# Mutating a nanobody against bacterial profilin

The starting design was a 115-residue nanobody (VHH) modelled against a bacterial profilin. All structures and binding outcomes described here were computed, and none was measured.

Target sequence: MSVATPDWVARHDAKLVASENGQSWMLFFGDELTYLISLIPSKGKHGVKIMQTINGKQLPCDKIFDTADEACLAGLDVFRAKVGW

Starting nanobody: QVQLVESGGGLVQAGGSLRLSCAASGFTFSNYRMAWYRQAPGKEREWVAAISAKDGKPKYADSVKGRFTISRDNAKNTVYLQMNSLKPEDTAVYYCYVLLDEGYWGQGTQVTVSA

Folding the sequences together gives this model.
């Protein structure tokens, strides 16, 4: 399942490039890759991994989805909330 | 502890100028893109300008291009917004922003442009 790139991204001077399976995204400011966002297994369910590319640091994220479909549909909103957009 | 503290706002007549400053602390300032946003009453916060960490390249929203200039001083951990040719529609609270482990916002500084 894939998730369409949200329209709110450009309003923040950013670009998201989705993977072919729609379960991971690269966030760019200009030509610079700055974050990797991925849907991952977590606690027997579906979580969101957010990593800063400059240091490889995984950011804390507590949101868990019961199903893969829910995670695919809403996973980027976890990132949006985390970054305050 | 990440802190962003804006200053330089005020009341100014249309056509005037103001320079905003944002003093940053609690992170390695030179590694991160800095941005200015603004929020007018009853509206959503909107992006205004950004300056990259890597090469210092500025970017601007169309509504402010040619009138506003963003710059940074990595030695002072400070980002600036020079606002020229101000219009009443530029009236807003202006916020400094950095994206680290999460998004961090300053407290904001009020800019009021009178006709």
């Amino acid at each position: 399942m894939s998730v369409a790139t949200p329209d709110w991204v450009a309003r923040h001077d950013a670009k998201l490039v989705a993977s072919e399976n729609g379960q991971s995204w690269m966030l760019f400011f200009g030509d610079e890759l700055t974050y990797l966002i991925s849907l991952i297994p977590s606690k027997g369910k579906h979580g969101v991994k957010i990593m800063q590319t400059i240091n490889g640091k995984q950011l804390p994220c507590d949101k868990i989805f019961d199903t893969a479909d829910e995670a695919c549909l809403a996973g980027l909103d976890v990132f949006r909330a985390k970054v305050g957009w | 502890q990440v802190q962003l503290v804006e200053s330089g706002g005020g009341l100014v007549q249309a056509g005037g100028s103001l320079r905003l400053s944002c003093a940053a602390s609690g992170f390695t300032f030179s590694n991160y893109r800095m941005a200015w946003y603004r929020q007018a009453p009853g509206k959503e916060r909107e992006w205004v300008a950004a300056i990259s960490a890597k090469d210092g390249k500025p970017k601007y929203a169309d509504s402010v291009k040619g009138r506003f200039t963003i710059s940074r001083d990595n030695a002072k951990n400070t980002v600036y917004l020079q606002m020229n040719s101000l219009k009443p529609e530029d009236t807003a609270v202006y916020y400094c922003y950095v994206l680290l482990d999460e998004g961090y916002w300053g407290q904001g500084t009020q800019v009021t442009v009178s006709a």

Residues are numbered sequentially along each chain, not by an antibody scheme. In the binder's CDR3, Tyr97, Leu99, Glu102 and Gly103 lay against a target patch formed by Phe29, Tyr35, Lys82, Val83 and Trp85. CDR1 rested on target Ile54, while binder Arg33 and Lys59 both paired with target Asp13. The framework also took part, with Tyr37, Glu44 and Trp47 meeting target His12, Arg11 and Asp13, respectively.

Each design was made from, and compared with, the best one so far, called the reference. The starting nanobody was the first reference.

## 1. Y97L/G103Y

Binder Tyr97 lay against target Trp85 and hydrogen-bonded to it and to the Val83 backbone, while binder Gly103 shared a backbone hydrogen bond with target Lys82. Mutating both gave a large predicted loss, and the nanobody could not be placed reliably. Lost hydrogen bonds or crowding at position 103 may have been responsible, but the two mutations were not separated.

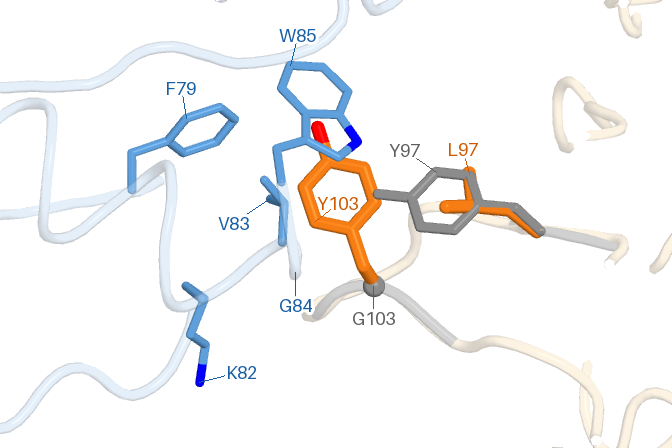
Y97L/G103Y laid onto the reference pose near target Phe79, Lys82, Val83, Gly84 and Trp85, with old side chains gray, new ones orange and target residues blue. In every panel, a dashed line is a polar contact in that particular model; some don't hold up in repeat predictions, and the text doesn't count them.

## 2. Y97W

Binder Tyr97, the partner of target Val83 and Trp85, was next changed alone to tryptophan. This was predicted to be deleterious, and no dependable pose emerged. The larger ring lacks tyrosine's hydroxyl and probably could not reproduce its hydrogen bonds.

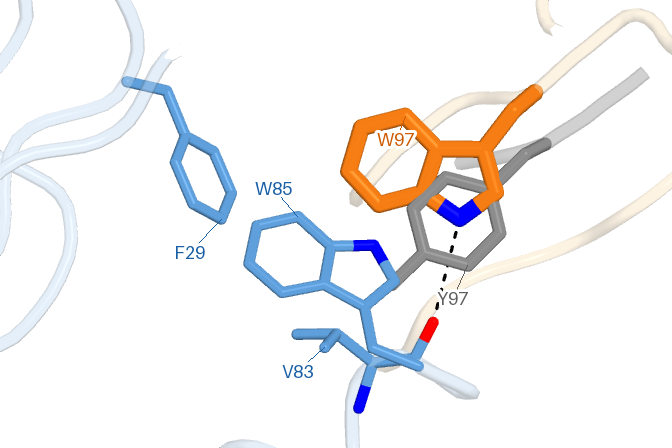
Y97W beside target Phe29, Val83 and Trp85.

## 3. Y97H

Histidine put a smaller, polar ring where binder Tyr97 met target Val83 and Trp85. The result was a predicted loss, with the binding geometry left uncertain. Histidine can form hydrogen bonds, but it may have been too short to reach the same partners.

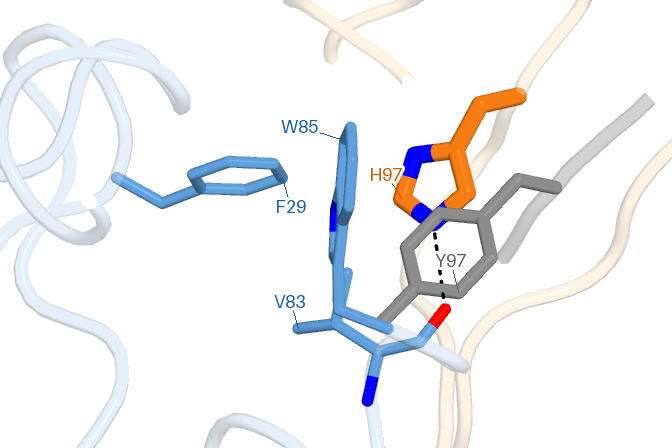
Y97H with target Phe29, Val83 and Trp85.

## 4. R33W/L100D

In CDR1, Arg33 formed a salt bridge with target Asp13 and touched Phe29; in CDR3, the Leu100 backbone hydrogen-bonded to target Tyr35 and Gln52. The double mutation was predicted to be strongly deleterious, so the starting design remained the reference. With no trustworthy pose, the contacts could not show which mutation was at fault.

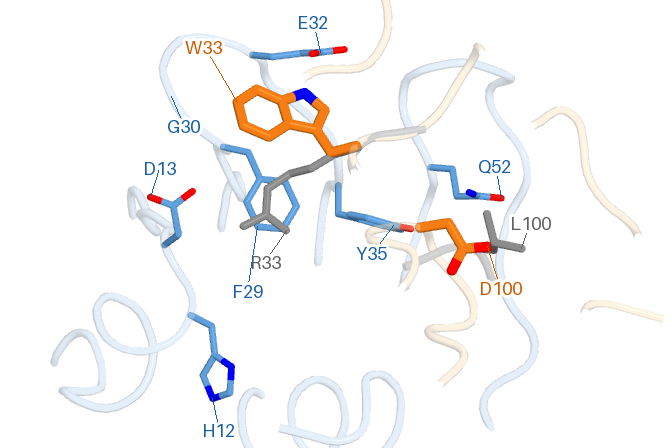
R33W/L100D laid onto the reference pose among target His12, Asp13, Phe29, Glu32, Tyr35 and Gln52.

## 5. K59H/L99M

Lys59 in CDR2 made a salt bridge with target Asp13, and Leu99 in CDR3 sat against target Phe29, Tyr35 and Val83. Changing them to histidine and methionine brought a large predicted gain, and both mutations entered the reference.

His59 only grazed Asp13, but Met99 kept leucine's partners and added target Leu27, Phe79 and Trp85. Binder Lys54 also came against target Glu32. Methionine is longer and more flexible than leucine and plausibly filled the hydrophobic patch better, although this paired change could not assign the credit.

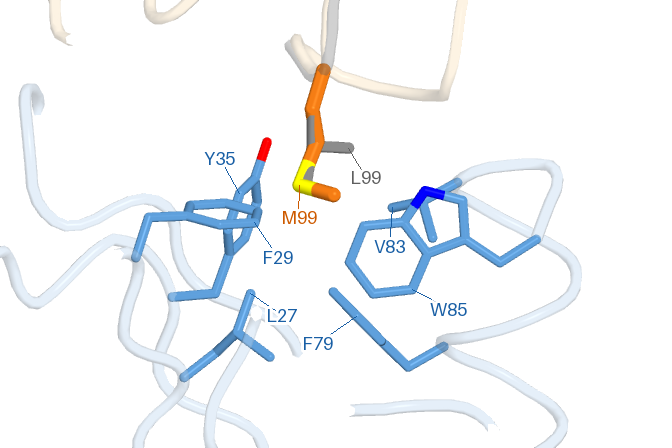
L99M among target Leu27, Phe29, Tyr35, Phe79, Val83 and Trp85.

## 6. M99D

Binder Met99, surrounded by those aromatic and aliphatic target residues, was changed to aspartate. A large predicted loss followed, and the complex had no reliable arrangement. Burying a carboxylate strips away its water, a cost this nonpolar patch probably could not repay.

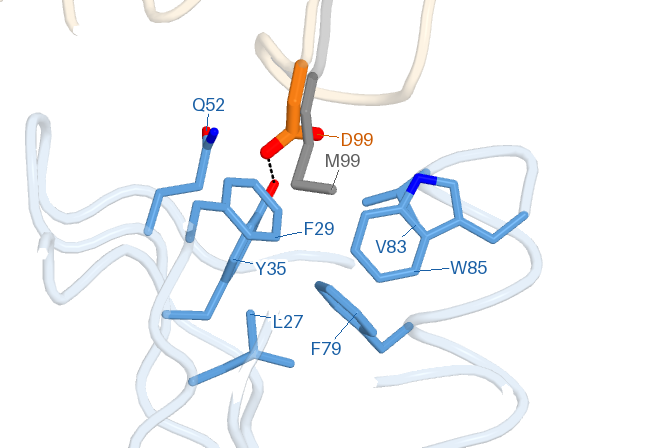
M99D near target Leu27, Phe29, Tyr35, Phe79, Val83 and Trp85.

## 7. Y97F

Phenylalanine removed only the hydroxyl from binder Tyr97, which hydrogen-bonded to target Val83 and Trp85. The mutation was predicted to be deleterious.

The ring still leaned on Trp85, but both hydrogen bonds were gone. Elsewhere, binder Lys57 gained a salt bridge with target Asp31 and binder His59 met target Asp13 and Gly30, while binder Lys54 left target Glu32. These adjustments apparently did not make up for the hydroxyl.

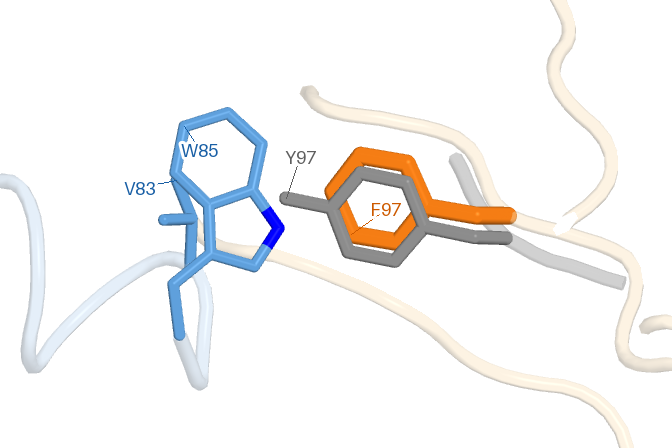
Y97F beside target Val83 and Trp85.

## 8. Y97E

Glutamate replaced the ring of binder Tyr97 with a flexible acidic chain next to target Val83 and Trp85. The predicted loss was large. Glu97 kept a hydrogen bond to Trp85 but lost the packing and the bond to Val83, suggesting that one polar link could not stand in for the whole tyrosine.

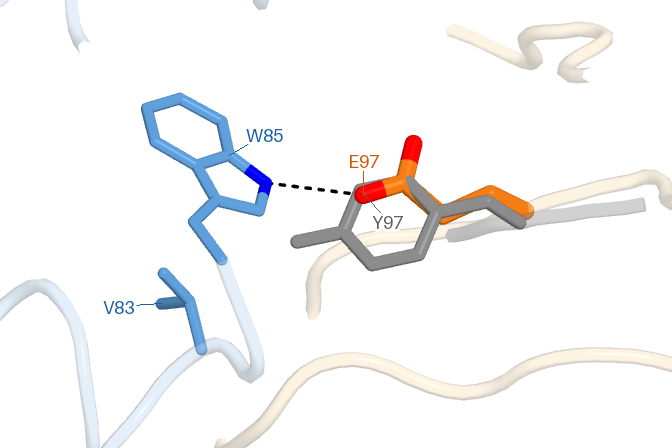
Y97E with target Val83 and Trp85.

## 9. M99E

Binder Met99, in the hydrophobic patch around target Phe29 and Phe79, became glutamate, which has a similar length. This was predicted to be strongly deleterious, and the nanobody's position became uncertain. Since both acids fared poorly here, charge was a likelier problem than reach.

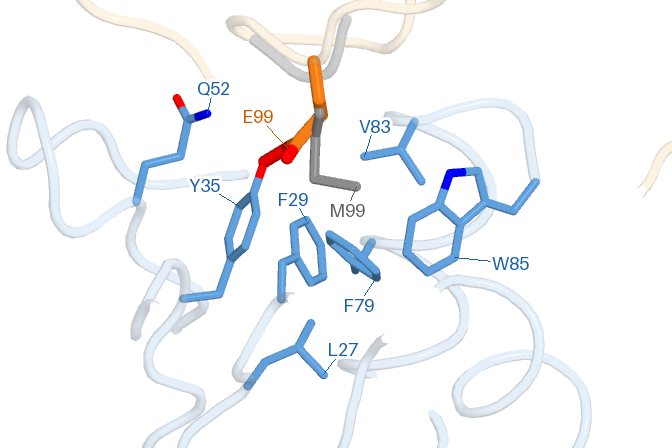
M99E near target Leu27, Phe29, Tyr35, Phe79, Val83 and Trp85.

## 10. A50Y

Ala50 in CDR2, which only brushed target Asp13, was enlarged to tyrosine. The mutation was predicted to be neutral and was not carried forward.

Tyr50 contacted target Asp13 and Phe29 and hydrogen-bonded to the Gly30 backbone, and binder Trp47 reached target His12. However, binder Arg33 lost its salt bridge, and binder Lys54 and Tyr97 lost their packing against target Glu32 and Trp85, respectively. The new contacts seem merely to have offset those that disappeared.

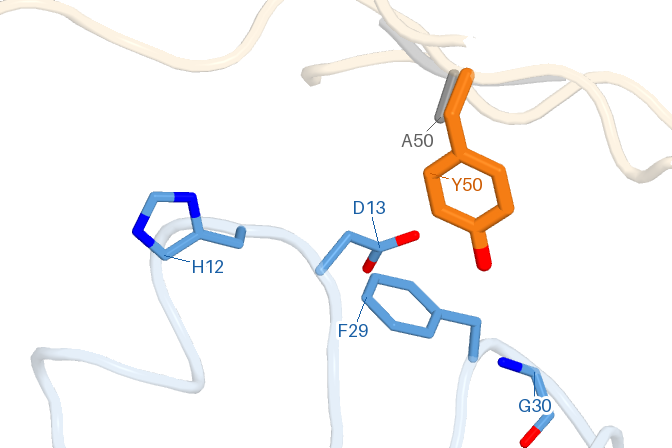
A50Y among target His12, Asp13, Phe29 and Gly30.

## 11. Y97S

Serine kept a hydroxyl but removed the ring with which binder Tyr97 reached target Val83 and Trp85. This produced a large predicted loss. Ser97 made no consistent contact with the target, so the hydroxyl was probably useful only when held far enough from the backbone.

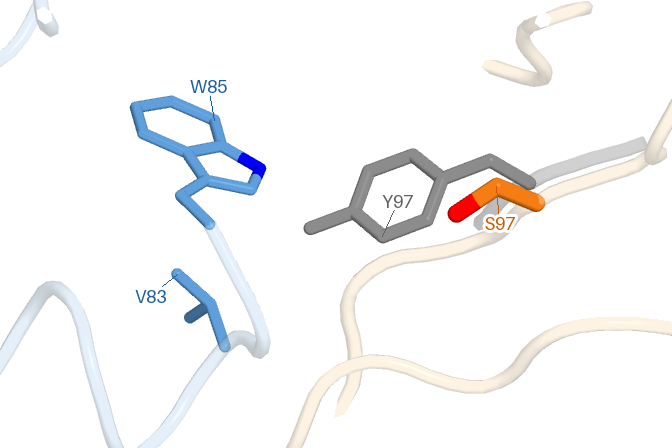
Y97S with target Val83 and Trp85.

## 12. L100I/E102D

Two CDR3 residues changed together: Leu100, whose backbone bonded to target Tyr35 and Gln52, and Glu102, which lay along target Lys82. The pair was predicted to be deleterious, leaving design 5 as the reference.

Ile100 retained the backbone bonds, and Asp102 stayed against Lys82 and added a salt bridge to it. These contacts did not explain the loss, and neither mutation was tested alone.

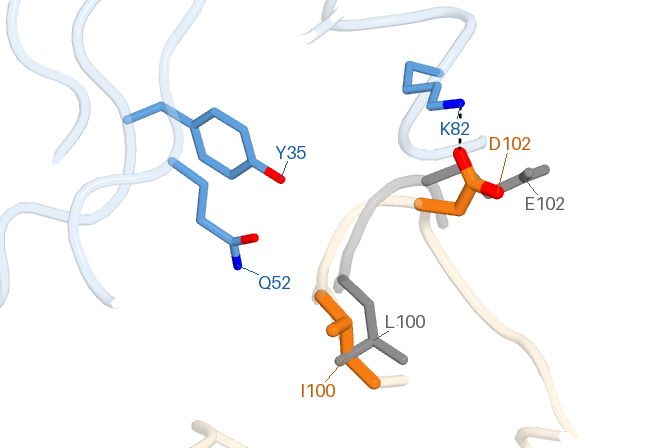
L100I/E102D beside target Tyr35, Gln52 and Lys82.

## 13. R33L

Binder Arg33, which paired with target Asp13 and touched Phe29, was changed to leucine. The outcome was a predicted gain, and this design became the reference.

The pose shifted. Leu33 gave up the salt bridge, nestled against target Phe29 and Glu32, and made a backbone hydrogen bond to Glu32. Binder Trp47 met target His12 and binder Ser52 bonded to target Asp31, although binder Asp55 came close to that same acid. Binder Asn31, Lys54 and Met99 lost contact with target Ile54, Glu32 and Tyr35, respectively. A compact nonpolar side chain may have allowed a better overall fit that outweighed these costs.

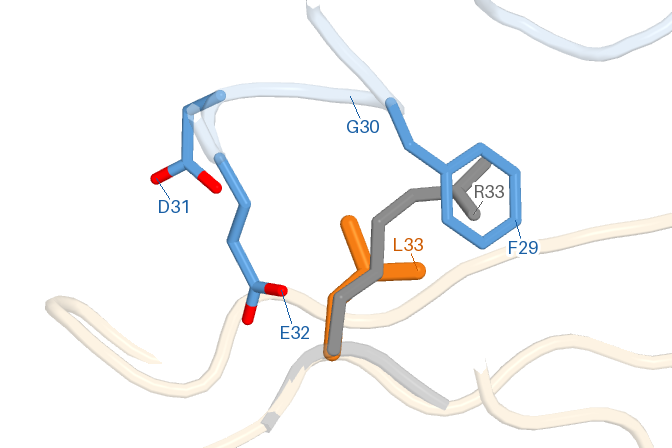
R33L, with the old binder laid onto the new pose, near target Phe29, Gly30, Asp31 and Glu32.

## 14. E102W

Tryptophan took the place of binder Glu102 against target Lys82. It was predicted to be strongly deleterious.

Trp102 still touched Lys82, and binder His59 picked up target Gly30, but the backbone of binder Asp101 lost its hydrogen bond to target Tyr35. The bulky ring may have disturbed CDR3, besides removing a charge complementary to the lysine.

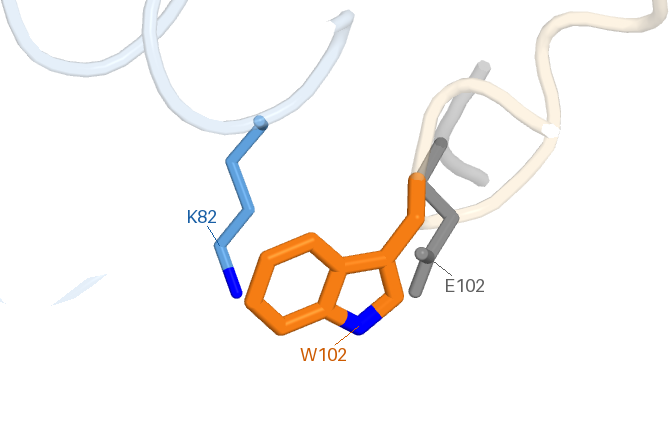
E102W beside target Lys82.

## 15. A53R

Ala53 in CDR2, at the fringe of target Glu32, was mutated to arginine. This gave a predicted loss. Arg53 made equally little contact and formed no salt bridge despite the opposite charge nearby, so the contacts offered no clear cause.

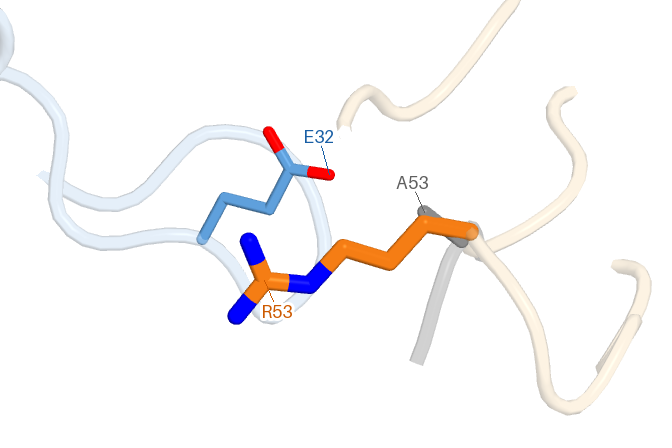
A53R near target Glu32.

## 16. L33S

Binder Leu33, seated against target Phe29 and Glu32, was reduced to serine. A large predicted loss resulted. Ser33 hydrogen-bonded to Glu32, but the packing vanished and the pose moved. Arginine and leucine had both reached Phe29, which suggests that this position needed enough hydrocarbon to meet the ring.

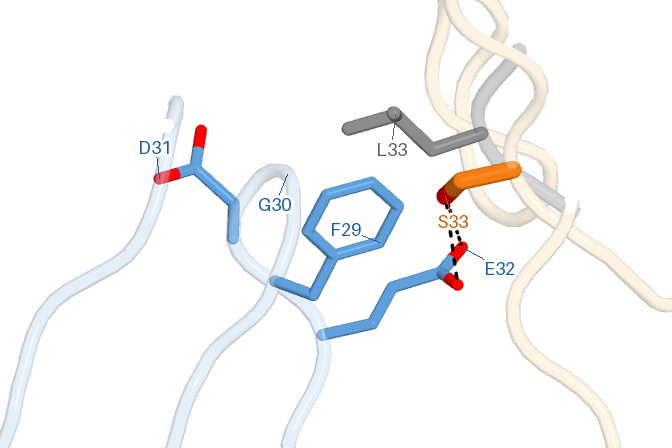
L33S with target Phe29, Gly30, Asp31 and Glu32.

## 17. H59K

Binder His59, which by now hydrogen-bonded to target Asp13, was returned to the original lysine. The reversion was predicted to be beneficial and was kept.

Lys59 lay against Asp13 and restored its salt bridge, while binder Lys54 gained a hydrogen bond to the backbone of target Asp31. With Arg33 gone, lysine probably supplied the positive partner that Asp13 lacked. This also hints that Met99 drove the gain in design 5, although the background had since changed.

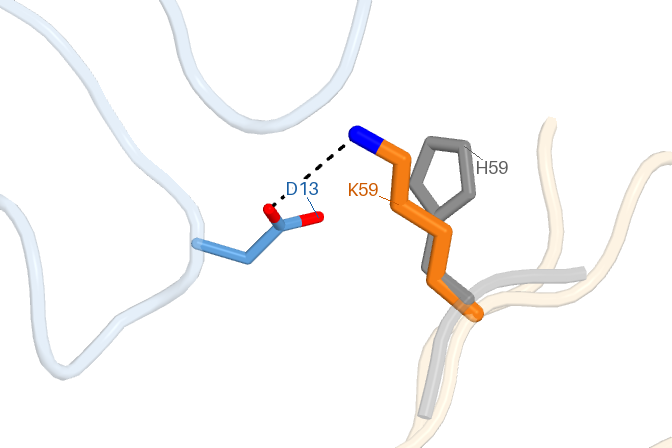
H59K beside target Asp13.

## The resulting design and its lessons

Design 17 was the best overall. It differed from the start only by R33L/L99M, yet showed a large predicted gain and a confidently modelled interface.

Final nanobody: QVQLVESGGGLVQAGGSLRLSCAASGFTFSNYLMAWYRQAPGKEREWVAAISAKDGKPKYADSVKGRFTISRDNAKNTVYLQMNSLKPEDTAVYYCYVMLDEGYWGQGTQVTVSA

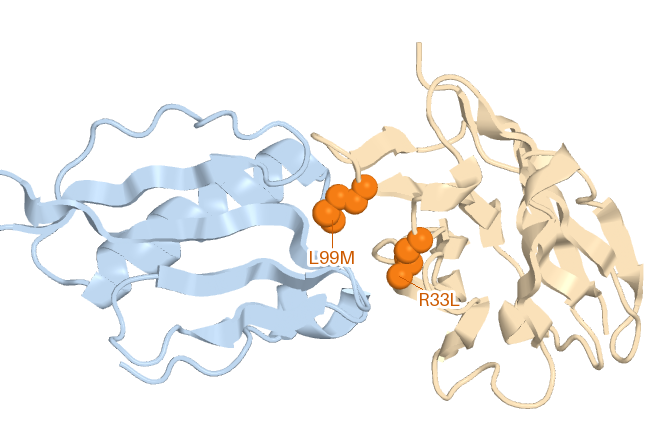
The whole final complex, with the target pale blue, the binder pale orange and the R33L/L99M side chains as orange spheres.

The predictions favored a CDR3 anchored on the hydrophobic patch of target Phe29, Phe79, Val83 and Trp85. Binder position 97 called for tyrosine, apparently for both its ring and its hydroxyl, and position 99 was best served by flexible, nonpolar methionine. Beside them, binder Glu102 paired with target Lys82, while the backbones of binder Asp101 and Gly103 tied the loop to target Tyr35, Gln52 and Lys82.

Outside CDR3, the predictions favored leucine at binder position 33, against target Phe29 and Glu32, and a positive lysine at 59, facing target Asp13. Framework Tyr37, Glu44 and Trp47 covered the target stretch from Arg11 to Asp13, though they were never varied.

The predictions argued against acids at binder positions 97 and 99, small polar serine at 33 or 97, tryptophan at 102 and arginine at 53. They also gave no reason to prize an extra contact or salt bridge for its own sake: this target's preferred binder combined nonpolar side chains around Phe29 with intact CDR3 hydrogen bonds and a positive charge beside Asp13.